# Side-chain changes in a nanobody designed against a thioredoxin-like protein

The target was a thioredoxin-like fold domain-containing protein from Saccharomycetales.

Target sequence: MVSPKYAKSHILKIGNPTNPISVQLYLDYACPFSAKIFKKIDTELIPKLESKHRDAIQFEFLNVIQPWHPTSAIIHEVAIGYAKVYPENFWKYSAVLFDNTPNFYDVPMYDLSRKEITQKLINLAVDKLGADEAKLWEVLKIHEDNSGTDVTKDLKYFTRYHRTTGVHVTPTVFVDGIVVPNLESSTPVDKMVEILETFL

Starting nanobody (VHH), numbered sequentially along the chain: EVQLVESGGGLVQTGDSLRLSCAASGSISGLKYMAWFRQAPGKQRELVARVRGDGSTGYADFAKVRFTISRDTAKQTVYLQMSSLRPEDTAVYYCAVVVRWGPYWGQGTQVTVSS

Co-folded model of the target and the binder:
Amino acid sequence: MVSPKYAKSHILKIGNPTNPISVQLYLDYACPFSAKIFKKIDTELIPKLESKHRDAIQFEFLNVIQPWHPTSAIIHEVAIGYAKVYPENFWKYSAVLFDNTPNFYDVPMYDLSRKEITQKLINLAVDKLGADEAKLWEVLKIHEDNSGTDVTKDLKYFTRYHRTTGVHVTPTVFVDGIVVPNLESSTPVDKMVEILETFL
Amino acid sequence: EVQLVESGGGLVQTGDSLRLSCAASGSISGLKYMAWFRQAPGKQRELVARVRGDGSTGYADFAKVRFTISRDTAKQTVYLQMSSLRPEDTAVYYCAVVVRWGPYWGQGTQVTVSS
């Protein structure tokens, strides 16, 4: 389970559970298959679970930065920065980011600086979710002493988390710390429900 | 710390039955469920069946008809009764005790079903 520090932003509870099964989603915003499974979970699976299995399930978002997606680190930094300012909207911002994944592929980003890419990601939060640009820049500004941003320690936390777990492929789904390979981007929603029901 | 010891595996023929046992030693705090998983050669580990503290059970589709999970709370032991075994049931079967922090695993017991 993620640290309590990230519970408001990175844990989505279905209903008001007391001892839920924990569905852990290891996702990279720059991965097309991560986008596919997240959209299916967010728009189809979660509504079904709210109707069928209230108070039994929670989801955890586990940030994975794949280094062969050079922009990925910046995307996750801004997303976690957003979570620090607007923790209860982190899932909504993640949905916005996954809808825009192709805009952050190598070719569109090749000639942009780190600051320009950060600004584009902040602009998405402003335009889609009404975020305060100045508040986001406050946590995303670079420190003069080469220590990164206010988000750098959080990036280190999530990177250590998936490396210690042994997750190197996205998307990867765990239930209660056990990998569930049949929960993948191509899995039909009704089958996802059936798989989760075996753990309930 | 919890230690798990599986027993009851072996070589059997198609149509046979086997009963697997798993004894847990040590204090179990925060139990979610006890379970059986299996791993066939070249495949990932998959859930077979689980039993919660309240006795409720759950089964993977392939196990729903042919396998029965049960437990003896006093002995901290979980059982898997397997019937009508098929060659495709050949795997290492692992016992798990799943708590809030994740699973404890046994060493596994081999089940081999010949034609």
């Amino acid at each position: 389970m993620v640290s309590p520090k990230y519970a408001k932003s990175h844990i989505l509870k279905i209903g008001n559970p007391t001892n839920p099964i924990s569905v852990q989603l290891y996702l990279d915003y720059a991965c097309p298959f991560s986008a596919k499974i997240f959209k299916k979970i967010d728009t189809e699976l979660i509504p079904k679970l709210e109707s069928k299995h209230r108070d039994a399930i929670q989801f955890e978002f586990l940030n994975v930065i794949q280094p062969w997606h050079p922009t990925s680190a910046i995307i996750h930094e801004v997303a976690i920065g957003y979570a620090k300012v607007y923790p209860e909207n982190f899932w909504k911002y993640s949905a916005v980011l996954f809808d825009n994944t192709p805009n952050f592929y190598d070719v569109p980003m090749y000639d942009l600086s780190r600051k320009e890419i950060t600004q584009k990601l902040i602009n998405l939060a402003v335009d889609k979710l009404g975020a305060d640009e100045a508040k986001l820049w406050e946590v995303l500004k670079i420190h003069e002493d080469n220590s990164g941003t206010d988000v750098t320690k959080d990036l280190k936390y999530f990177t250590r988390y998936h490396r210690t777990t042994g997750v190197h492929v996205t998307p990867t789904v765990f239930v209660d710390g056990i990998v569930v390979p049949n929960l993948e981007s191509s899995t039909p929603v009704d089958k996802m429900v059936e798989i989760l029901e075996t753990f309930l | 710390e919890v230690q798990l010891v599986e027993s009851g595996g072996g070589l059997v023929q198609t149509g046979d039955s086997l009963r697997l046992s798993c004894a847990a030693s040590g204090s179990i705090s925060g139990l979610k469920y006890m379970a059986w998983f299996r791993q066939a050669p070249g495949k990932q580990r998959e859930l077979v069946a689980r039993v919660r503290g309240d006795g409720s059970t759950g089964y993977a589709d392939f196990a729903k008809v042919r396998f029965t999970i049960s437990r003896d709370t006093a002995k901290q032991t979980v059982y898997l009764q397997m019937s009508s075994l098929r060659p495709e049931d050949t795997a290492v079967y692992y016992c798990a005790v799943v708590v809030r922090w994740g699973p404890y695993w046994g060493q596994g017991t081999q089940v081999t079903v010949s034609s």

All structures and binding effects described here were computed rather than measured, and may be mistaken.

## 1. V98R

The predicted affinity of the V98R mutant declined from that of the starting design. The mutation replaced a small hydrophobic side chain in the binder's CDR3 loop with a long, positively charged one. Neither design could be placed reliably on the target, so contacts could not explain the decline, and the starting design remained the current lead.

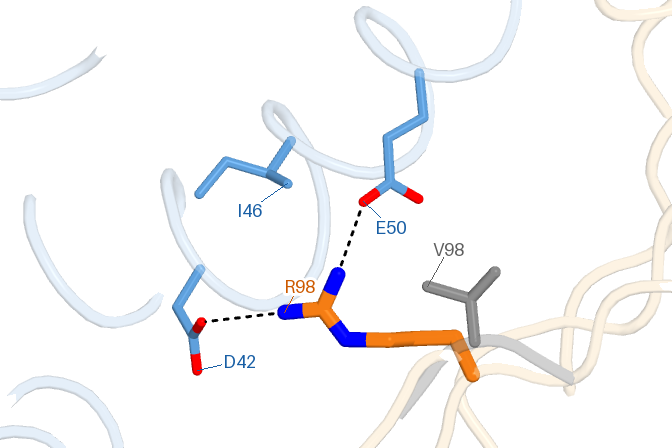
V98R near target D42, I46 and E50, with the earlier binder overlaid on the mutant's pose, the old side chain in gray, the new one in orange and target residues in blue. These views use one predicted model apiece and draw its polar contacts as dashes; the text counts only contacts that most of the models share.

## 2. G58L/P103V

If the binder took on G58L/P103V, its engagement with the target was expected to be impaired. Glycine 58 in CDR2 and proline 103 in CDR3 both gave way to branched hydrophobic residues. Glycine permits unusual backbone angles and proline restricts them, so either mutation might have altered a loop's shape. With the complex uncertain before and after, the cause was unresolved, and both were dropped.

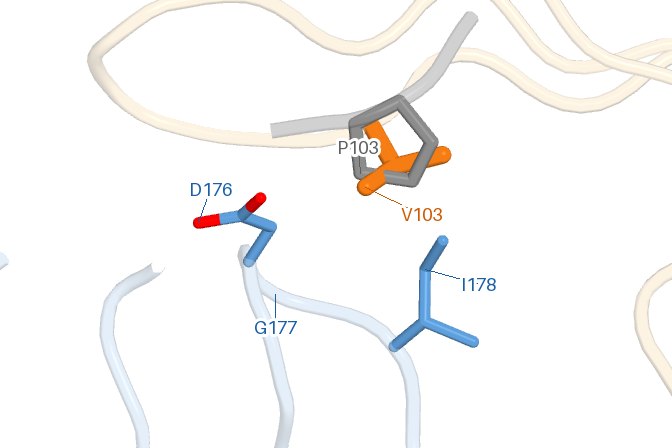
P103V alongside target D176, G177 and I178.

## 3. S56V

Modelled binding worsened with S56V. This CDR2 mutation exchanged a small hydroxyl-bearing side chain for a branched nonpolar one. The binder's position on the target was still undefined, leaving no dependable contacts to interpret, and serine was retained.

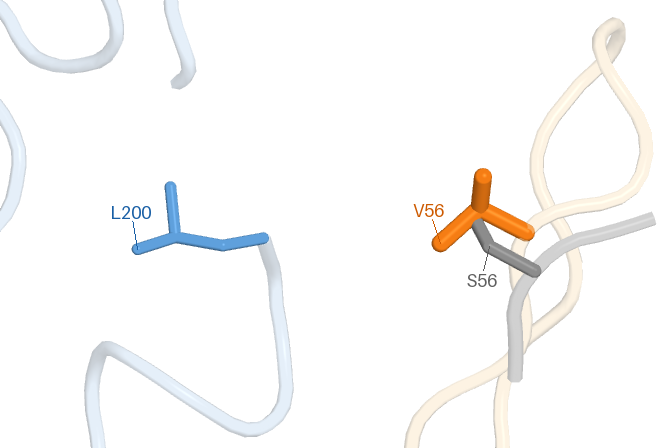
S56V shown with target L200.

## 4. V99L

When V99L was put into the binder, predicted affinity for the target roughly held. The leucine, in CDR3, made no consistent contact with the target, which fitted the neutral result of swapping one aliphatic residue for another. The mutation was not carried forward.

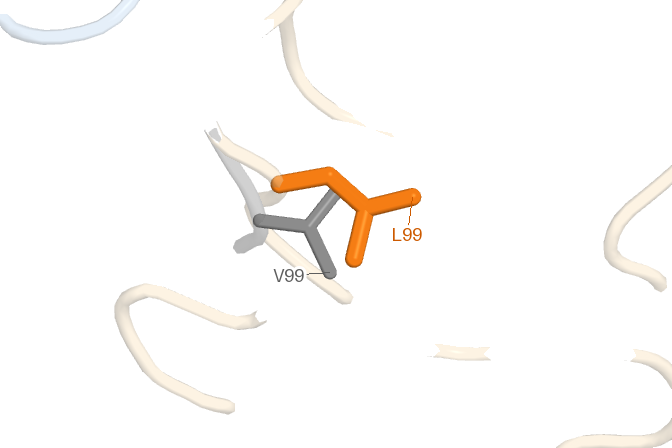
V99L, with no target residue near enough to be drawn.

## 5. Y33W

The computed grip of the Y33W mutant on the target loosened. Tryptophan kept this CDR1 position aromatic while enlarging the ring system and removing the hydroxyl. No trustworthy binding geometry emerged to show why this was unfavorable, and the current lead was unchanged.

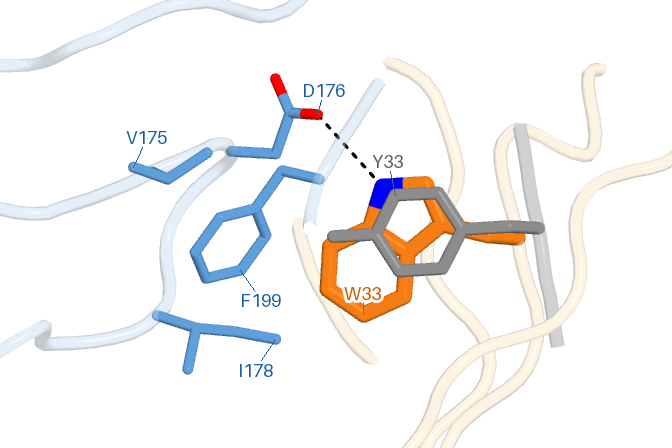
Y33W beside target V175, D176, I178 and F199.

## 6. Y33K

The binding prediction for Y33K was a loss. Lysine replaced the same CDR1 ring with a flexible, positively charged chain, and the binder again lacked a well-defined position. Removing the aromatic ring was apparently not sufficient to help, at least when a charge came in its place. The starting design stayed the current lead.

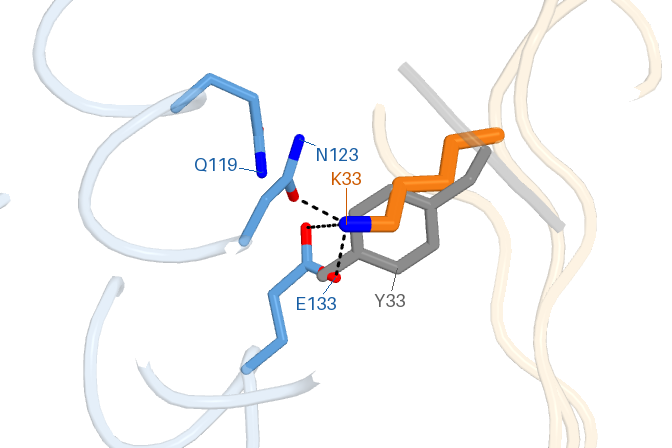
Y33K near target Q119, N123 and E133, with the earlier binder overlaid on the mutant's pose.

## 7. Y33M/W101S

The predicted affinity of Y33M/W101S showed a large improvement over the current lead. The binder now settled into a defined position, with M33 of CDR1 resting against target I178 and F199. S101, in CDR3, formed no lasting contact with the target.

Methionine is nonpolar and flexible, so it may have fitted these two hydrophobic residues in a way that rigid tyrosine and tryptophan, or charged lysine, could not. Losing the bulky W101 may also have removed an obstacle or changed the shape of CDR3. Since the mutations arrived together, neither could be credited alone. The double mutant became the current lead.

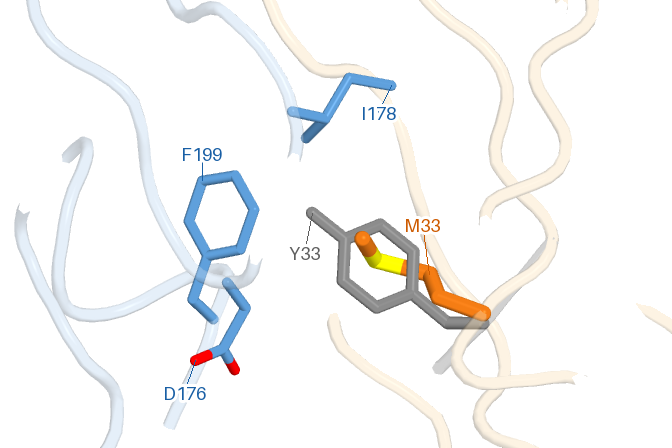
Y33M with target D176, I178 and F199, the earlier binder being superposed on the mutant's pose.

## 8. R50K/P103L

If the binder acquired R50K/P103L, its engagement was expected to be severely impaired. In the current lead, R50 of CDR2 hydrogen-bonded to the backbone of target T198, F199 and L200 and lay against F199, while P103 of CDR3 pressed on target I178. The mutant could no longer be positioned with confidence.

Lysine preserved the positive charge but lacked arginine's flat guanidinium group, which can donate hydrogen bonds in several directions. That was a plausible cause, although the larger leucine at 103 could also have disturbed the fit. Neither mutation was kept.

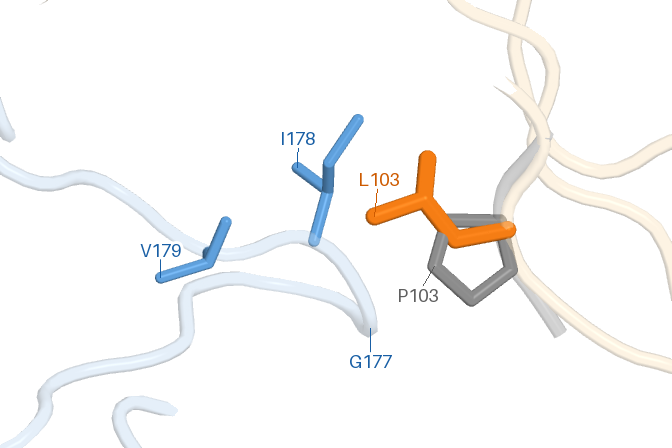
P103L near target G177, I178 and V179, with the mutant overlaid on the earlier design's pose.

## 9. M33Y/S56V

Modelled binding worsened sharply with M33Y/S56V. The binder lost the methionine that had nestled against target I178 and F199, and its placement became uncertain again. Binder S56 had made no persistent contact, which cast suspicion on the restored tyrosine. However, S56V had already been unfavorable by itself in the starting design, so both mutations may have contributed. The current lead kept M33 and S56.

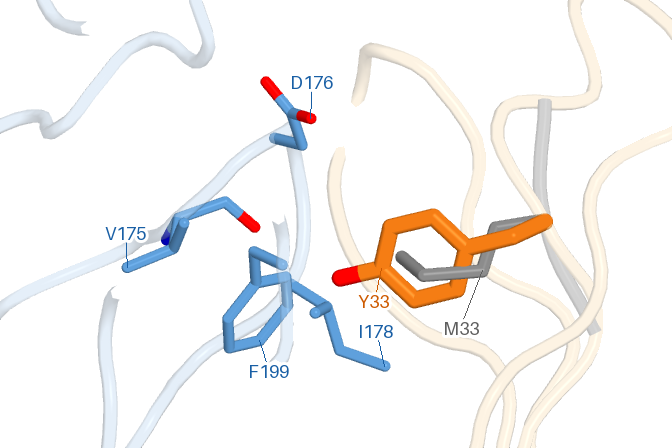
M33Y beside target V175, D176, I178 and F199, with the mutant superposed on the earlier design's pose.

## 10. R52F

When R52F was introduced, predicted affinity fell steeply. R52, in CDR2, had formed a salt bridge with target D176 and a hydrogen bond to the backbone of target F199. Phenylalanine's side chain could supply neither, and the mutant had no reliable binding geometry. Despite the hydrophobic residues nearby, this position appeared to call for a charged hydrogen-bond donor, and arginine was retained.

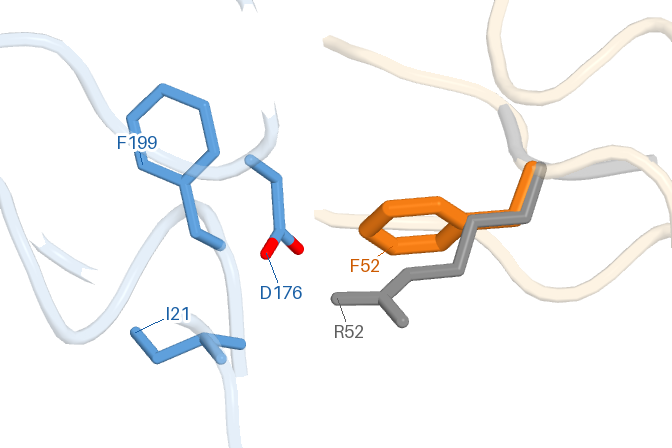
R52F with target I21, D176 and F199, the mutant being placed on the earlier design's pose.

## 11. R52Q/Y59F

The grip of the R52Q/Y59F mutant was predicted to loosen greatly. Glutamine could still donate hydrogen bonds, but it was shorter than arginine and had no charge to pair with target D176. Binder Y59, also in CDR2, had only grazed target T198 before losing its hydroxyl.

As with R52F, the complex became poorly defined. Loss of the arginine was therefore the likelier cause, though Y59F was not tested separately. Both mutations were discarded.

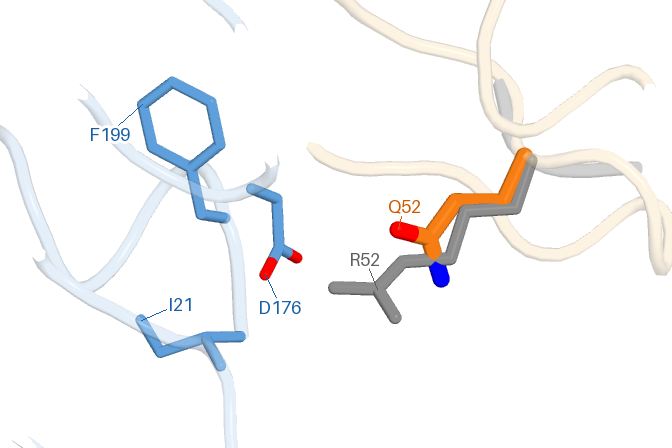
R52Q near target I21, D176 and F199, with the mutant overlaid on the earlier design's pose.

## 12. R50M

The binding prediction for R50M was a large loss. Methionine offered a long chain that might have lain against target F199, but it could not reproduce arginine's hydrogen bonds to the backbone of target T198, F199 and L200. No convincing placement remained. This single mutation isolated the importance of binder R50 and suggested that nonpolar contact alone was insufficient there. The current lead was unchanged.

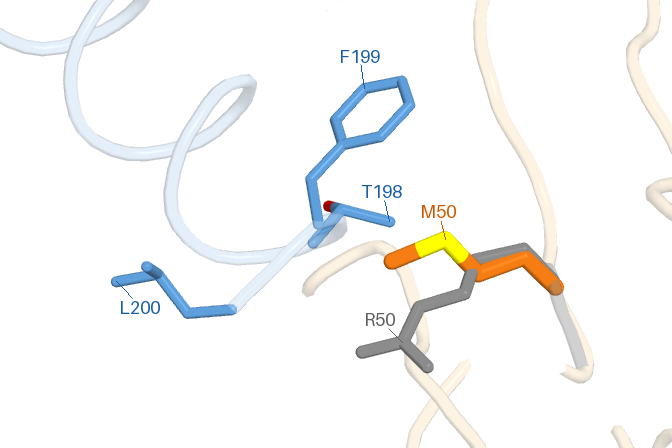
R50M beside target T198, F199 and L200, with the mutant superposed on the earlier design's pose.

## 13. Y59T

Predicted affinity with Y59T improved over the current lead. Threonine, like the tyrosine before it, made only glancing contact with target T198, so the contacts did not explain the gain. A smaller, β-branched residue may have better supported the local backbone of CDR2. Y59T joined Y33M/W101S in the current lead.

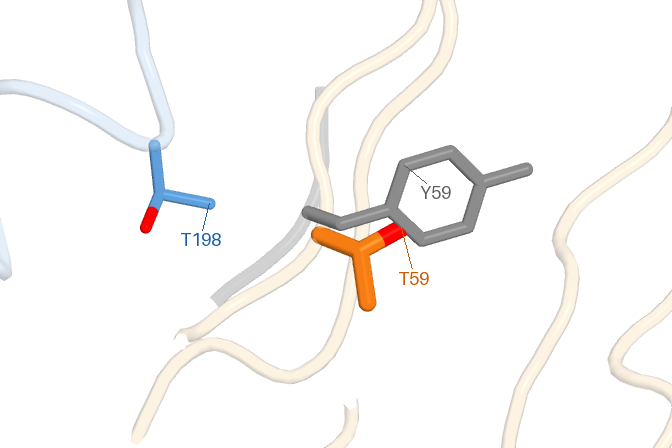
Y59T shown with target T198.

## 14. P103S

If the binder took on P103S, its engagement with the target was expected to be enhanced. Proline had sat against target I178, whereas serine only brushed target G177 and I178, so closer packing at this position did not account for the result. Releasing proline's backbone constraint may have let CDR3 settle more comfortably beside the target loop. P103S was carried into the current lead.

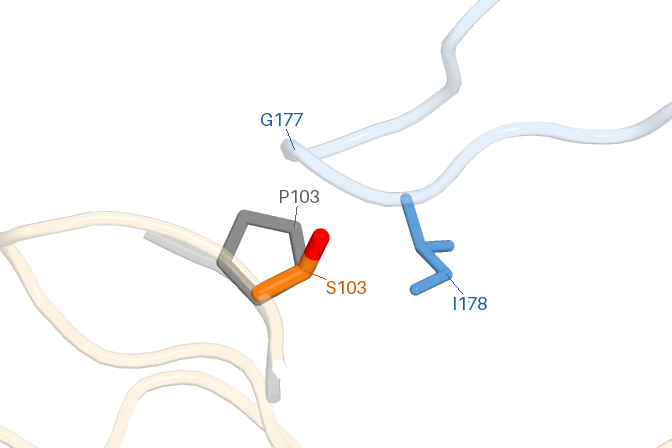
P103S next to target G177 and I178.

## 15. V98I

Modelled binding worsened greatly with V98I. Both valine and isoleucine at this CDR3 position lay against target G177 and I178, and these unchanged partners offered no direct explanation. Isoleucine is larger by just one methylene group, so the space may already have been filled by valine. The earlier decline with V98R was compatible with a size limit, although it arose in a design of uncertain geometry. Valine was retained.

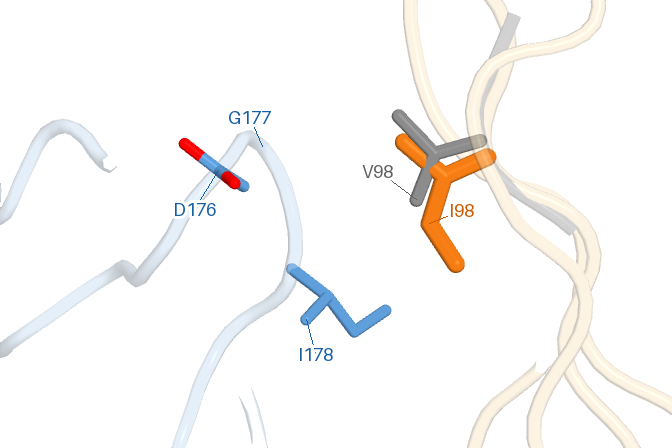
V98I alongside target D176, G177 and I178.

## The resulting design and the target's preferences

The best design overall carried Y33M/Y59T/W101S/P103S. It was predicted to bind far better than the starting nanobody, and its interface was modelled with confidence.

Final sequence: EVQLVESGGGLVQTGDSLRLSCAASGSISGLKMMAWFRQAPGKQRELVARVRGDGSTGTADFAKVRFTISRDTAKQTVYLQMSSLRPEDTAVYYCAVVVRSGSYWGQGTQVTVSS

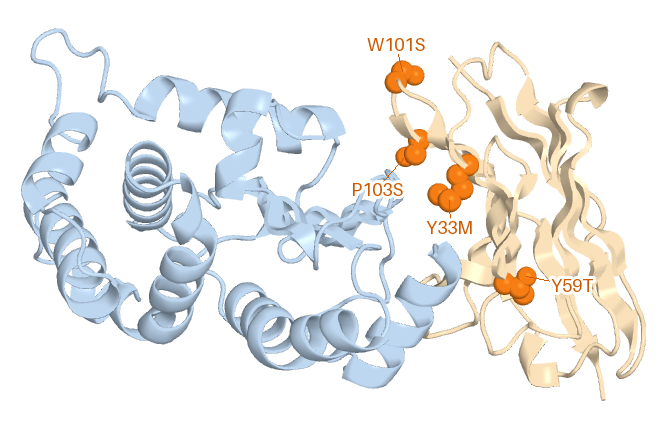
The whole final complex, with the target in pale blue, the binder in pale orange and the side chains that differ from the start as orange spheres.

The modelled site centered on two hydrophobic target residues, I178 in a loop and F199 in a helix. Binder M33 touched both, while V98 and the framework residues F37 and W105 gathered around I178. Elsewhere in the binder's framework, L47 met target T198 and F199, Q44 met target P181 and N182, and R45 also reached P181. Binder D61 lay near target E194, a possible repulsion between like charges. None of these framework positions was mutated, so their preferences remained unknown.

The predictions favored a binder that combined this nonpolar packing with two arginines, R50 for hydrogen bonds to the target backbone at T198 to L200 and R52 for the salt bridge to target D176. They also favored compact valine at 98, threonine at 59, serine at 103, and flexible, nonpolar methionine at 33 in the company of serine at 101. They weighed against replacing either arginine, placing an aromatic residue or lysine at 33, and enlarging the side chain at 98 even by a single carbon.